Engineer: The target is a bacteriocin immunity protein from Lactobacillaceae, possibly a single domain of it, and the binder is a nanobody, numbered sequentially along its chain.

Target: MSIFKKNKKEELLKFKEEHPNLNDAEKNLILDTVKRINELKTSQDKEILAIIHSLRNLSIYGQLSKDGRILLKKLQRDQWLWGLLNSVVLHDGS

Starting binder: QVQLVETGGGLVQPGGSLRLSCTASGFIVNVNTMTWYRQAPGKQRELVAVIYPGSTGGNYTDSVRGRFTISRDNTKNMVYLQMNSLKPEDTAVYYCNVVFGSSWGQGTQVTVSS

Predicted complex (target, then binder):
Amino acid sequence: MSIFKKNKKEELLKFKEEHPNLNDAEKNLILDTVKRINELKTSQDKEILAIIHSLRNLSIYGQLSKDGRILLKKLQRDQWLWGLLNSVVLHDGS
Amino acid sequence: QVQLVETGGGLVQPGGSLRLSCTASGFIVNVNTMTWYRQAPGKQRELVAVIYPGSTGGNYTDSVRGRFTISRDNTKNMVYLQMNSLKPEDTAVYYCNVVFGSSWGQGTQVTVSS
């Protein structure tokens, strides 16, 4: 499914601009995700799953801000609406 | 606490090979996106390679595609960067990274020179 490919870079950057209280890790995560989409020419679906995993890990380590949680919920909801399964946290030592 | 330690750098001739290692502690490599970056003197840090959660393969920037291979060993909680056909342009300090690490490690110096 390529719907994430059409506009996910713009959505992430817009979210970053609209939420200046994101912490440095969250801002870097967004910028790194956009950079990988642009430079690696890889599937945006793979990068969206990866950023969801990363945000969940930030939560486990106590580094997910209020706005970071908003982003995580938004991405999980959007992914769910397109019939994709949420990521499974395997053996991260929760 | 999250820690990343890069090793395996050194001096090598053009066309040579090196294998870099990244030892991770405080988190599980297999469930995180792991990235290698490099920084040459006077330049900004640049993306080299990425390996995604649960994946056995990675993706690469055009300048290293076909020459470098990122991989991980989940039993040792390590990430590797196999660098083949090295060029002088690959000279840099190499860093591994995970998004929720609060700072970069010291990196490992790779110098490609005759």

Where is the site?

Analyst: On a mostly helical surface, between target Leu29 and Gln63. Every structure and outcome here is predicted rather than measured.

Engineer: Is binder Val99 to Thr a gain-of-affinity mutation?

Analyst: No, predicted affinity is about the same, so Val stays. In CDR3, Val99 rests against target Leu29, while the similarly sized Thr only grazes Leu29, Asp32, Arg36 and Ser54.

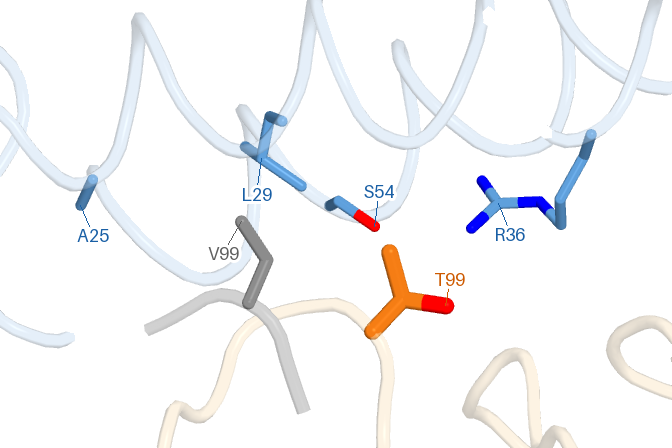
Val99 to Thr, old side chain gray and new orange, with target Leu29, Arg36 and Ser54 in blue. Each close-up shows one of several predicted models, with close polar atoms joined by dashes; some don't hold up in repeat predictions, and the text doesn't count them.

Engineer: Is binder Val31 to Thr an upgrade?

Analyst: Yes, a large predicted upgrade, and this variant becomes the working design. Either CDR1 residue hydrogen-bonds through its backbone to target Asn57, so the contacts don't explain the gain.

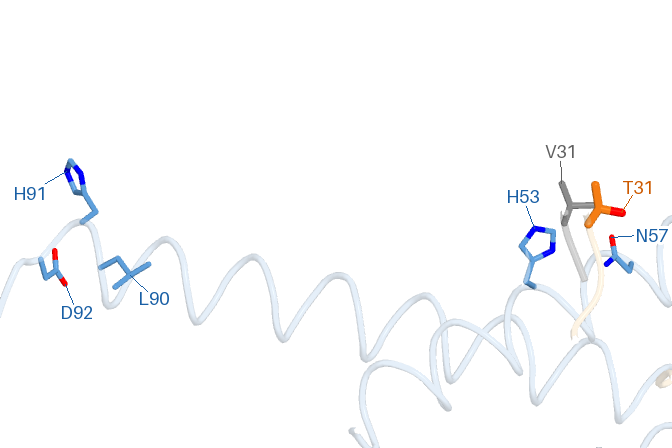
Val31 to Thr, with target His53 and Asn57.

Engineer: If the working design acquires Thr33 to Pro, which way does binding move?

Analyst: Downward, in the prediction. This CDR1 threonine brushes target Arg36, Ala50 and Ser54. Pro settles against Ala50, but binder Asn59 shifts its packing from target Leu40 to Thr42. Proline's rigid backbone may suit the loop poorly.

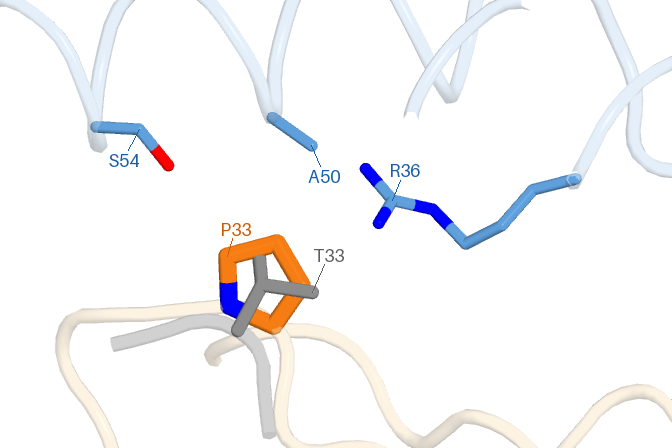
Thr33 to Pro, with target Arg36, Ala50 and Ser54.

Engineer: How does binder Tyr52 to Asp change binding?

Analyst: It sharply erodes predicted binding. In CDR2, Tyr52 lies against target Lys46, Glu47 and Ala50 and hydrogen-bonds to Glu47. With Asp, the binder cannot be placed reliably, plausibly because the ring's broad packing surface is gone.

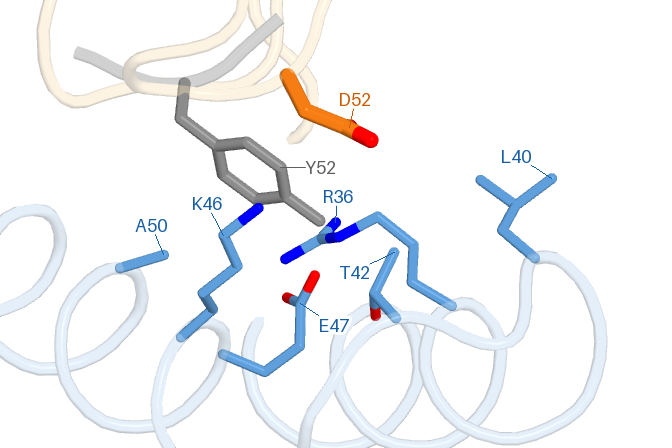
Tyr52 to Asp, with target Lys46, Glu47 and Ala50.

Engineer: Does binder Asn32 to Gln gain affinity?

Analyst: No, it reduces predicted affinity. This CDR1 residue's hydrogen bond to target Asn57 becomes simple packing, and binder Phe100 loses its packing there. The longer side chain may misplace the amide.

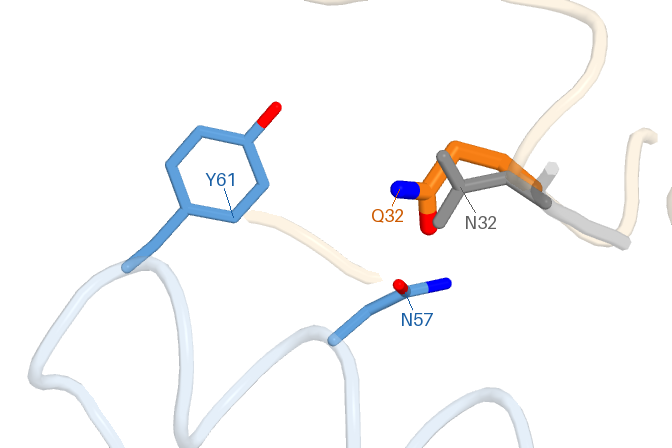
Asn32 to Gln, with target Asn57 and Tyr61.

Engineer: Is binder Thr33 to Met an upgrade over the working design?

Analyst: No, it's a predicted downgrade. Met presses against target Arg36, which Thr only skims, and binder Phe27 gains packing with target Tyr61. Those additions don't explain the decline, though the position may have little room.

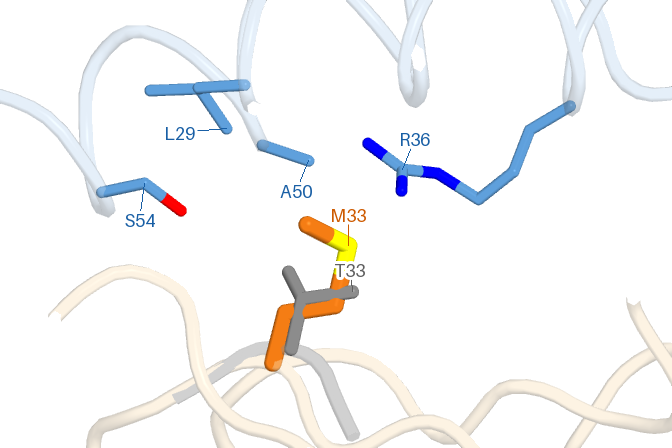
Thr33 to Met, with target Leu29, Arg36, Ala50 and Ser54.

Engineer: Suppose the binder takes Phe27 to Trp. Where does binding go?

Analyst: It is expected to fall. Both rings at this CDR1 position make only glancing contact with target Tyr61, so the extra bulk adds no packing, and the cause of the loss is unclear.

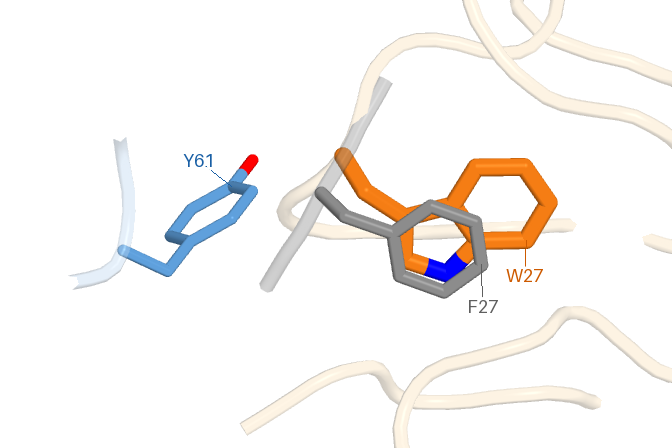
Phe27 to Trp, with target Tyr61.

Engineer: Briefly, what does binder Phe100 to Trp do?

Analyst: It boosts predicted binding and joins Thr31 in the working design. The CDR3 ring keeps target Asn57 and Tyr61 and trades Leu58 for Ser54. Binder Val99 gains packing with target Arg36, and binder Asn59 with target Thr42. The new fit apparently outweighs losses that include hydrogen bonds from binder Thr31 and Asn32 to target Asn57.

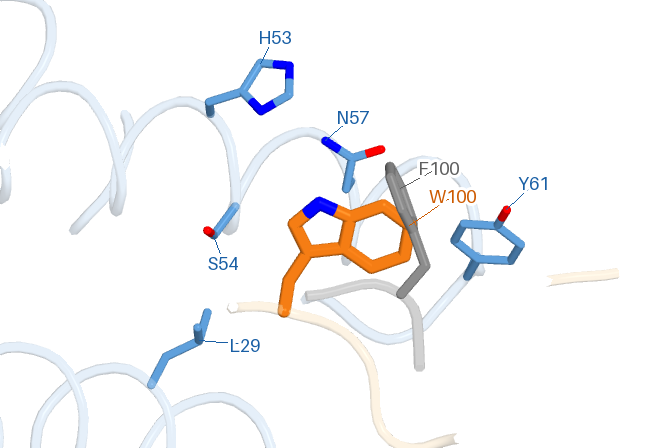
Phe100 to Trp, the old binder overlaid on the new pose, with target Ser54, Asn57 and Tyr61.

Engineer: Is binder Thr35 to Met a gain-of-affinity mutation?

Analyst: No, predicted affinity drops steeply. Either residue at the end of CDR1 scarcely reaches target Arg36, but with Met, binder Val50 and Val99 both lose their packing against that arginine. The longer chain may crowd its neighbours.

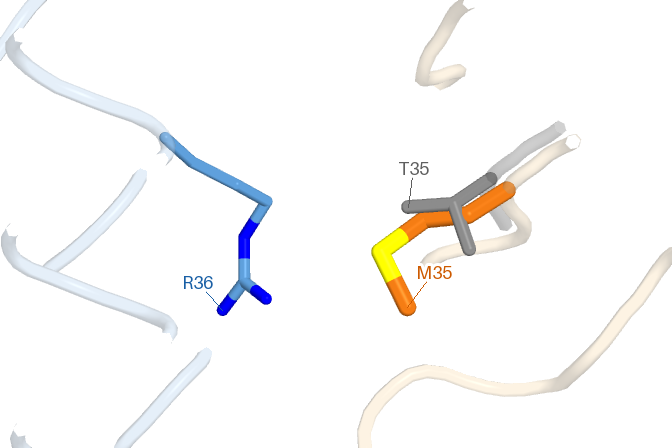
Thr35 to Met, with target Arg36.

Engineer: Would binder Thr33 to Asp be an upgrade?

Analyst: No, a large predicted downgrade. Where Thr now just brushes target Ala50, Asp packs against it and forms a salt bridge with target Arg36. However, binder Val50 loses its packing with Arg36, and binder Asn59 and Thr61 lose theirs with target Leu40. As with Pro and Met, closer contact here may disturb the surrounding fit.

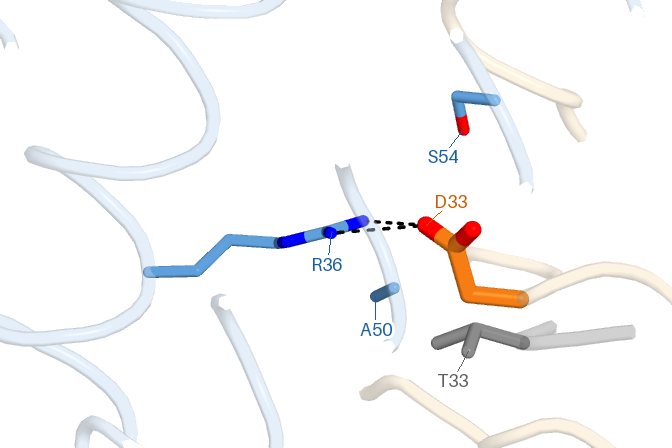
Thr33 to Asp, with target Arg36, Ala50 and Ser54.

Engineer: If the working design acquires Tyr52 to Lys, which way does binding move?

Analyst: Far downward, by prediction. Tyr now packs against target Thr42, Lys46 and Glu47, hydrogen-bonding to Thr42 and Glu47, whereas Lys yields no dependable binding arrangement. Both charges fare badly, suggesting that the ring matters.

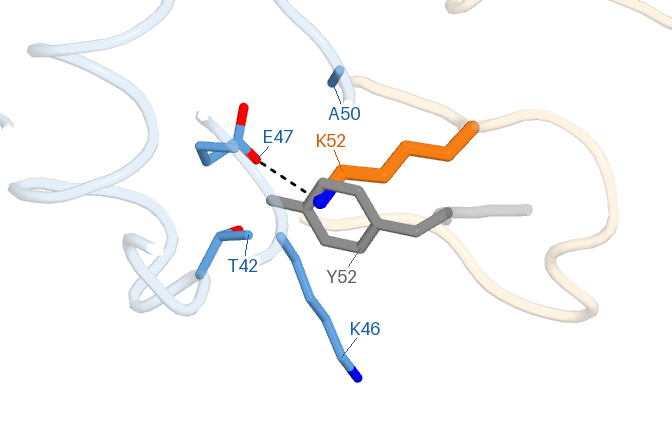
Tyr52 to Lys, with target Thr42, Lys46 and Glu47.

Engineer: How does binder Asn32 to Arg change binding?

Analyst: It greatly weakens modelled binding. Asn32 now hydrogen-bonds to target His53, while Arg merely skims His53 and Asn57. Together with Gln, this suggests a short polar side chain fits best.

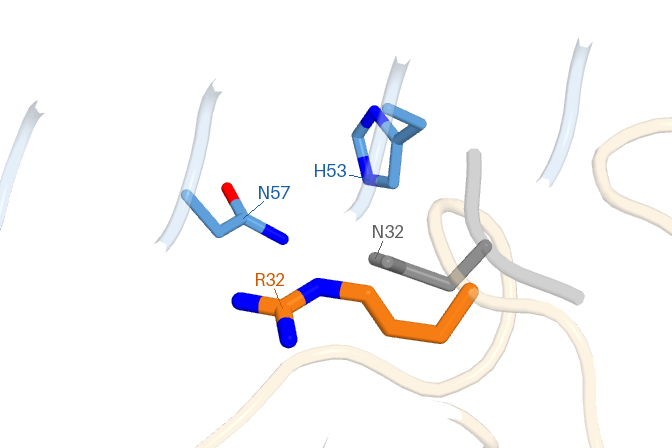
Asn32 to Arg, with target His53 and Asn57.

Engineer: Does binder Trp100 to Thr raise affinity?

Analyst: No, computed affinity is far lower. Trp covers target Ser54, Asn57 and Tyr61, while Thr hardly reaches Ser54, Asn57 and Leu58. A small polar residue probably leaves this patch exposed.

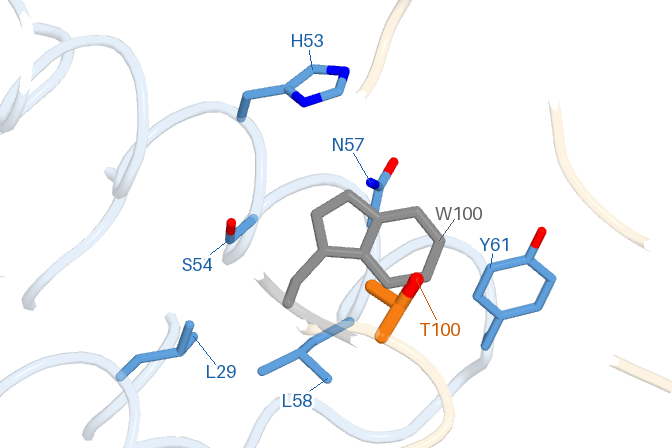
Trp100 to Thr, with target Ser54, Asn57, Leu58 and Tyr61.

Engineer: Is binder Val99 to Ala an upgrade?

Analyst: No, it's a large predicted downgrade. Packing against target Arg36 dwindles to light contact, and gains elsewhere don't compensate. Since Thr is tolerated in the starting design, valine's size and branching may be what counts.

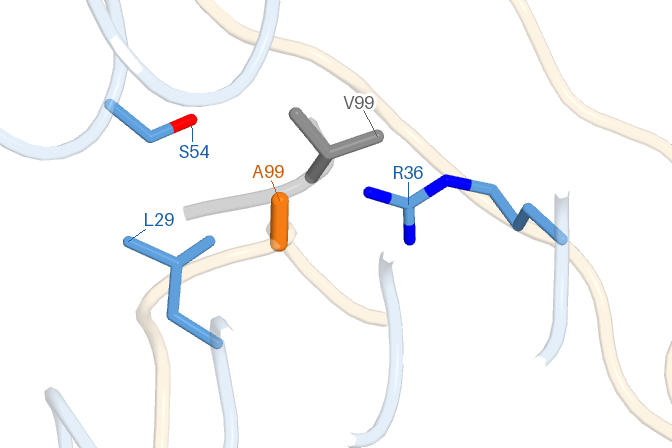
Val99 to Ala, with target Leu29, Arg36 and Ser54.

Engineer: With binder Val50 to Leu, where would binding go?

Analyst: Downward, the prediction says. Both CDR2 residues sit against target Arg36 and Leu40, but binder Thr61 loses its packing with Leu40. The extra carbon may nudge the surfaces apart.

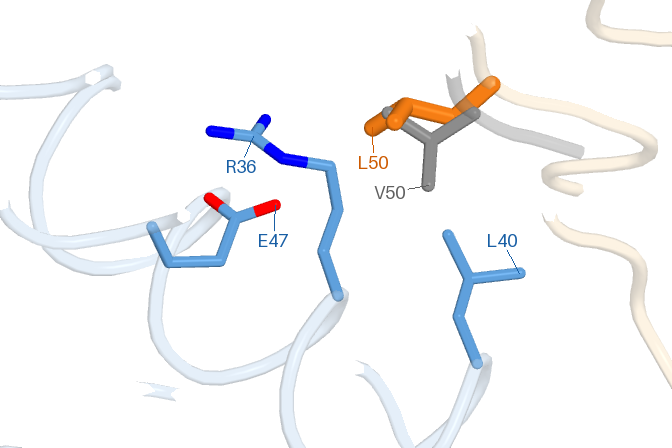
Val50 to Leu, with target Arg36 and Leu40.

Engineer: What does binder Trp100 to Val do to binding?

Analyst: It erodes predicted binding, though less than Thr does. Val packs against target Asn57, Leu58 and Tyr61, and the CDR1 hydrogen bonds to Asn57 return. Packing with target Ser54 goes, as does binder Val99's with target Arg36. A small hydrophobic group seems only a partial substitute for Trp.

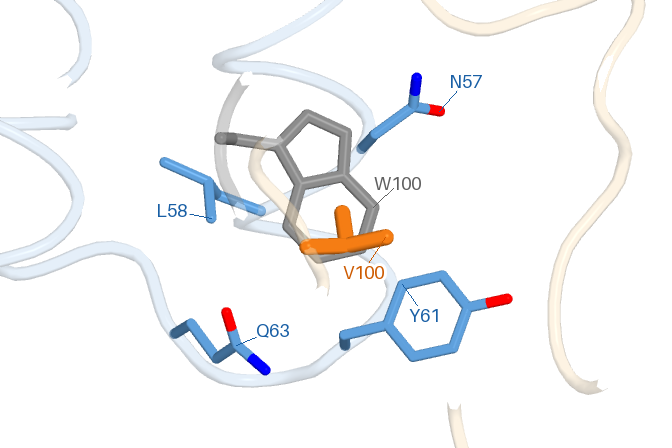
Trp100 to Val, the old binder overlaid on the new pose, with target Asn57, Leu58 and Tyr61.

Engineer: Is binder Val50 to Ile a gain-of-affinity mutation?

Analyst: No, it greatly reduces predicted affinity. Ile keeps target Leu40 but loses Arg36. Packing also disappears between binder Tyr52 and target Thr42, and between binder Thr61 and target Leu40. As with Leu, the space appears sized for valine.

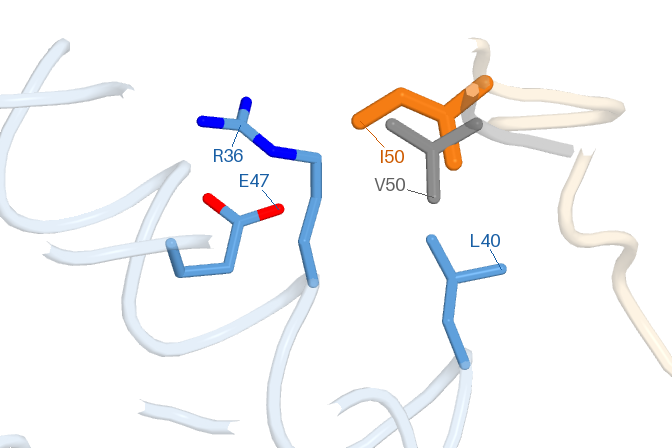
Val50 to Ile, with target Arg36 and Leu40.

Engineer: Is binder Gly26 to Phe an upgrade?

Analyst: No, a large computed downgrade. This CDR1 glycine grazes target Tyr61, while Phe finds no consistent contact, and binder Trp100 loses its packing with target Asn57. The loop may need glycine's flexibility.

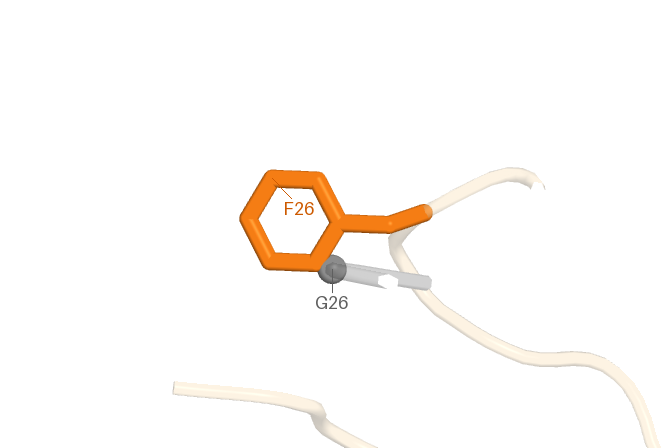
Gly26 to Phe, the old binder overlaid on the new pose, with no target residue near enough to draw.

Engineer: If the working design acquires Tyr52 to Phe, which way does binding move?

Analyst: Upward, by prediction, and the mutation is kept. Removing the hydroxyl costs the hydrogen bonds to target Thr42 and Glu47, but the ring still packs against both and Lys46, and adds Ala50. Binder Asn59 gains a hydrogen bond to target Leu40's backbone, while binder Asp62 loses its salt bridge with target Lys41. Alongside Asp and Lys, this points to aromatic packing as the position's main job.

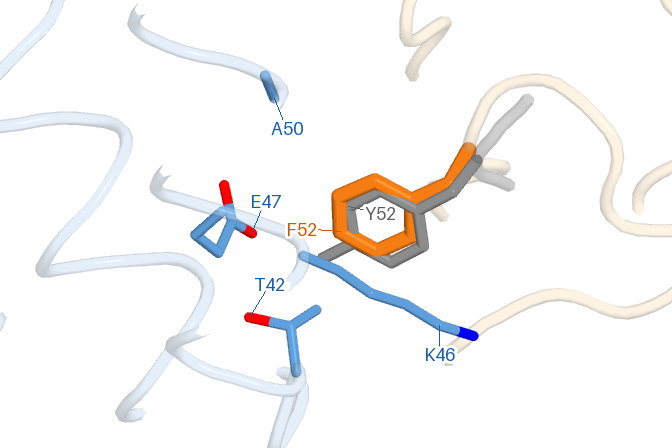
Tyr52 to Phe, with target Thr42, Lys46, Glu47 and Ala50.

Engineer: Which design is best overall?

Analyst: The one combining Val31 to Thr, Phe100 to Trp and Tyr52 to Phe. It is predicted to bind far better than the start, with a confidently modelled interface.

Final binder: QVQLVETGGGLVQPGGSLRLSCTASGFIVNTNTMTWYRQAPGKQRELVAVIFPGSTGGNYTDSVRGRFTISRDNTKNMVYLQMNSLKPEDTAVYYCNVVWGSSWGQGTQVTVSS

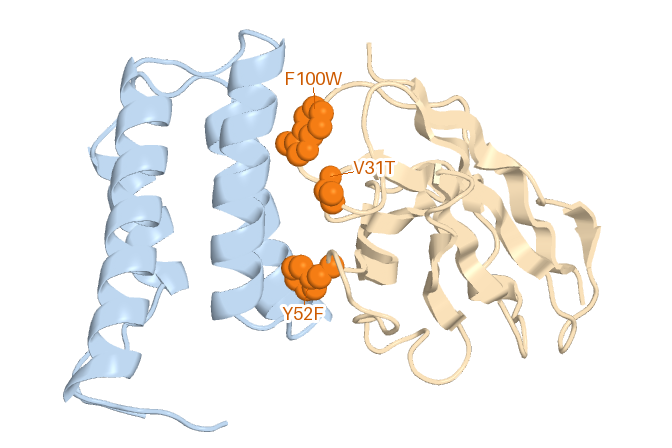
The final complex, target pale blue and binder pale orange, with binder Thr31, Phe52 and Trp100 as orange spheres.

Engineer: What does this target want from a binder?

Analyst: The predictions favor two aromatic anchors: binder Phe52 against target Thr42, Lys46, Glu47 and Ala50, and binder Trp100 against target Ser54, Asn57, Leu58 and Tyr61. They also favor valine-sized side chains at binder positions 50 and 99, against target Arg36. Binder Leu47 and Asn59 hold the region around target Leu40, though no variant tests them.

In the binder's CDR1, they favor Thr31 and Gly26, whose backbones hydrogen-bond to target His53 and Tyr61 respectively, with Phe27, Asn32, Thr33 and Thr35 left alone. They disfavor charge at binder position 52, smaller residues at 99 or 100, and extra bulk at 26, 27, 32, 35 or 50. Replacing Thr33 is disfavored even when it adds a salt bridge.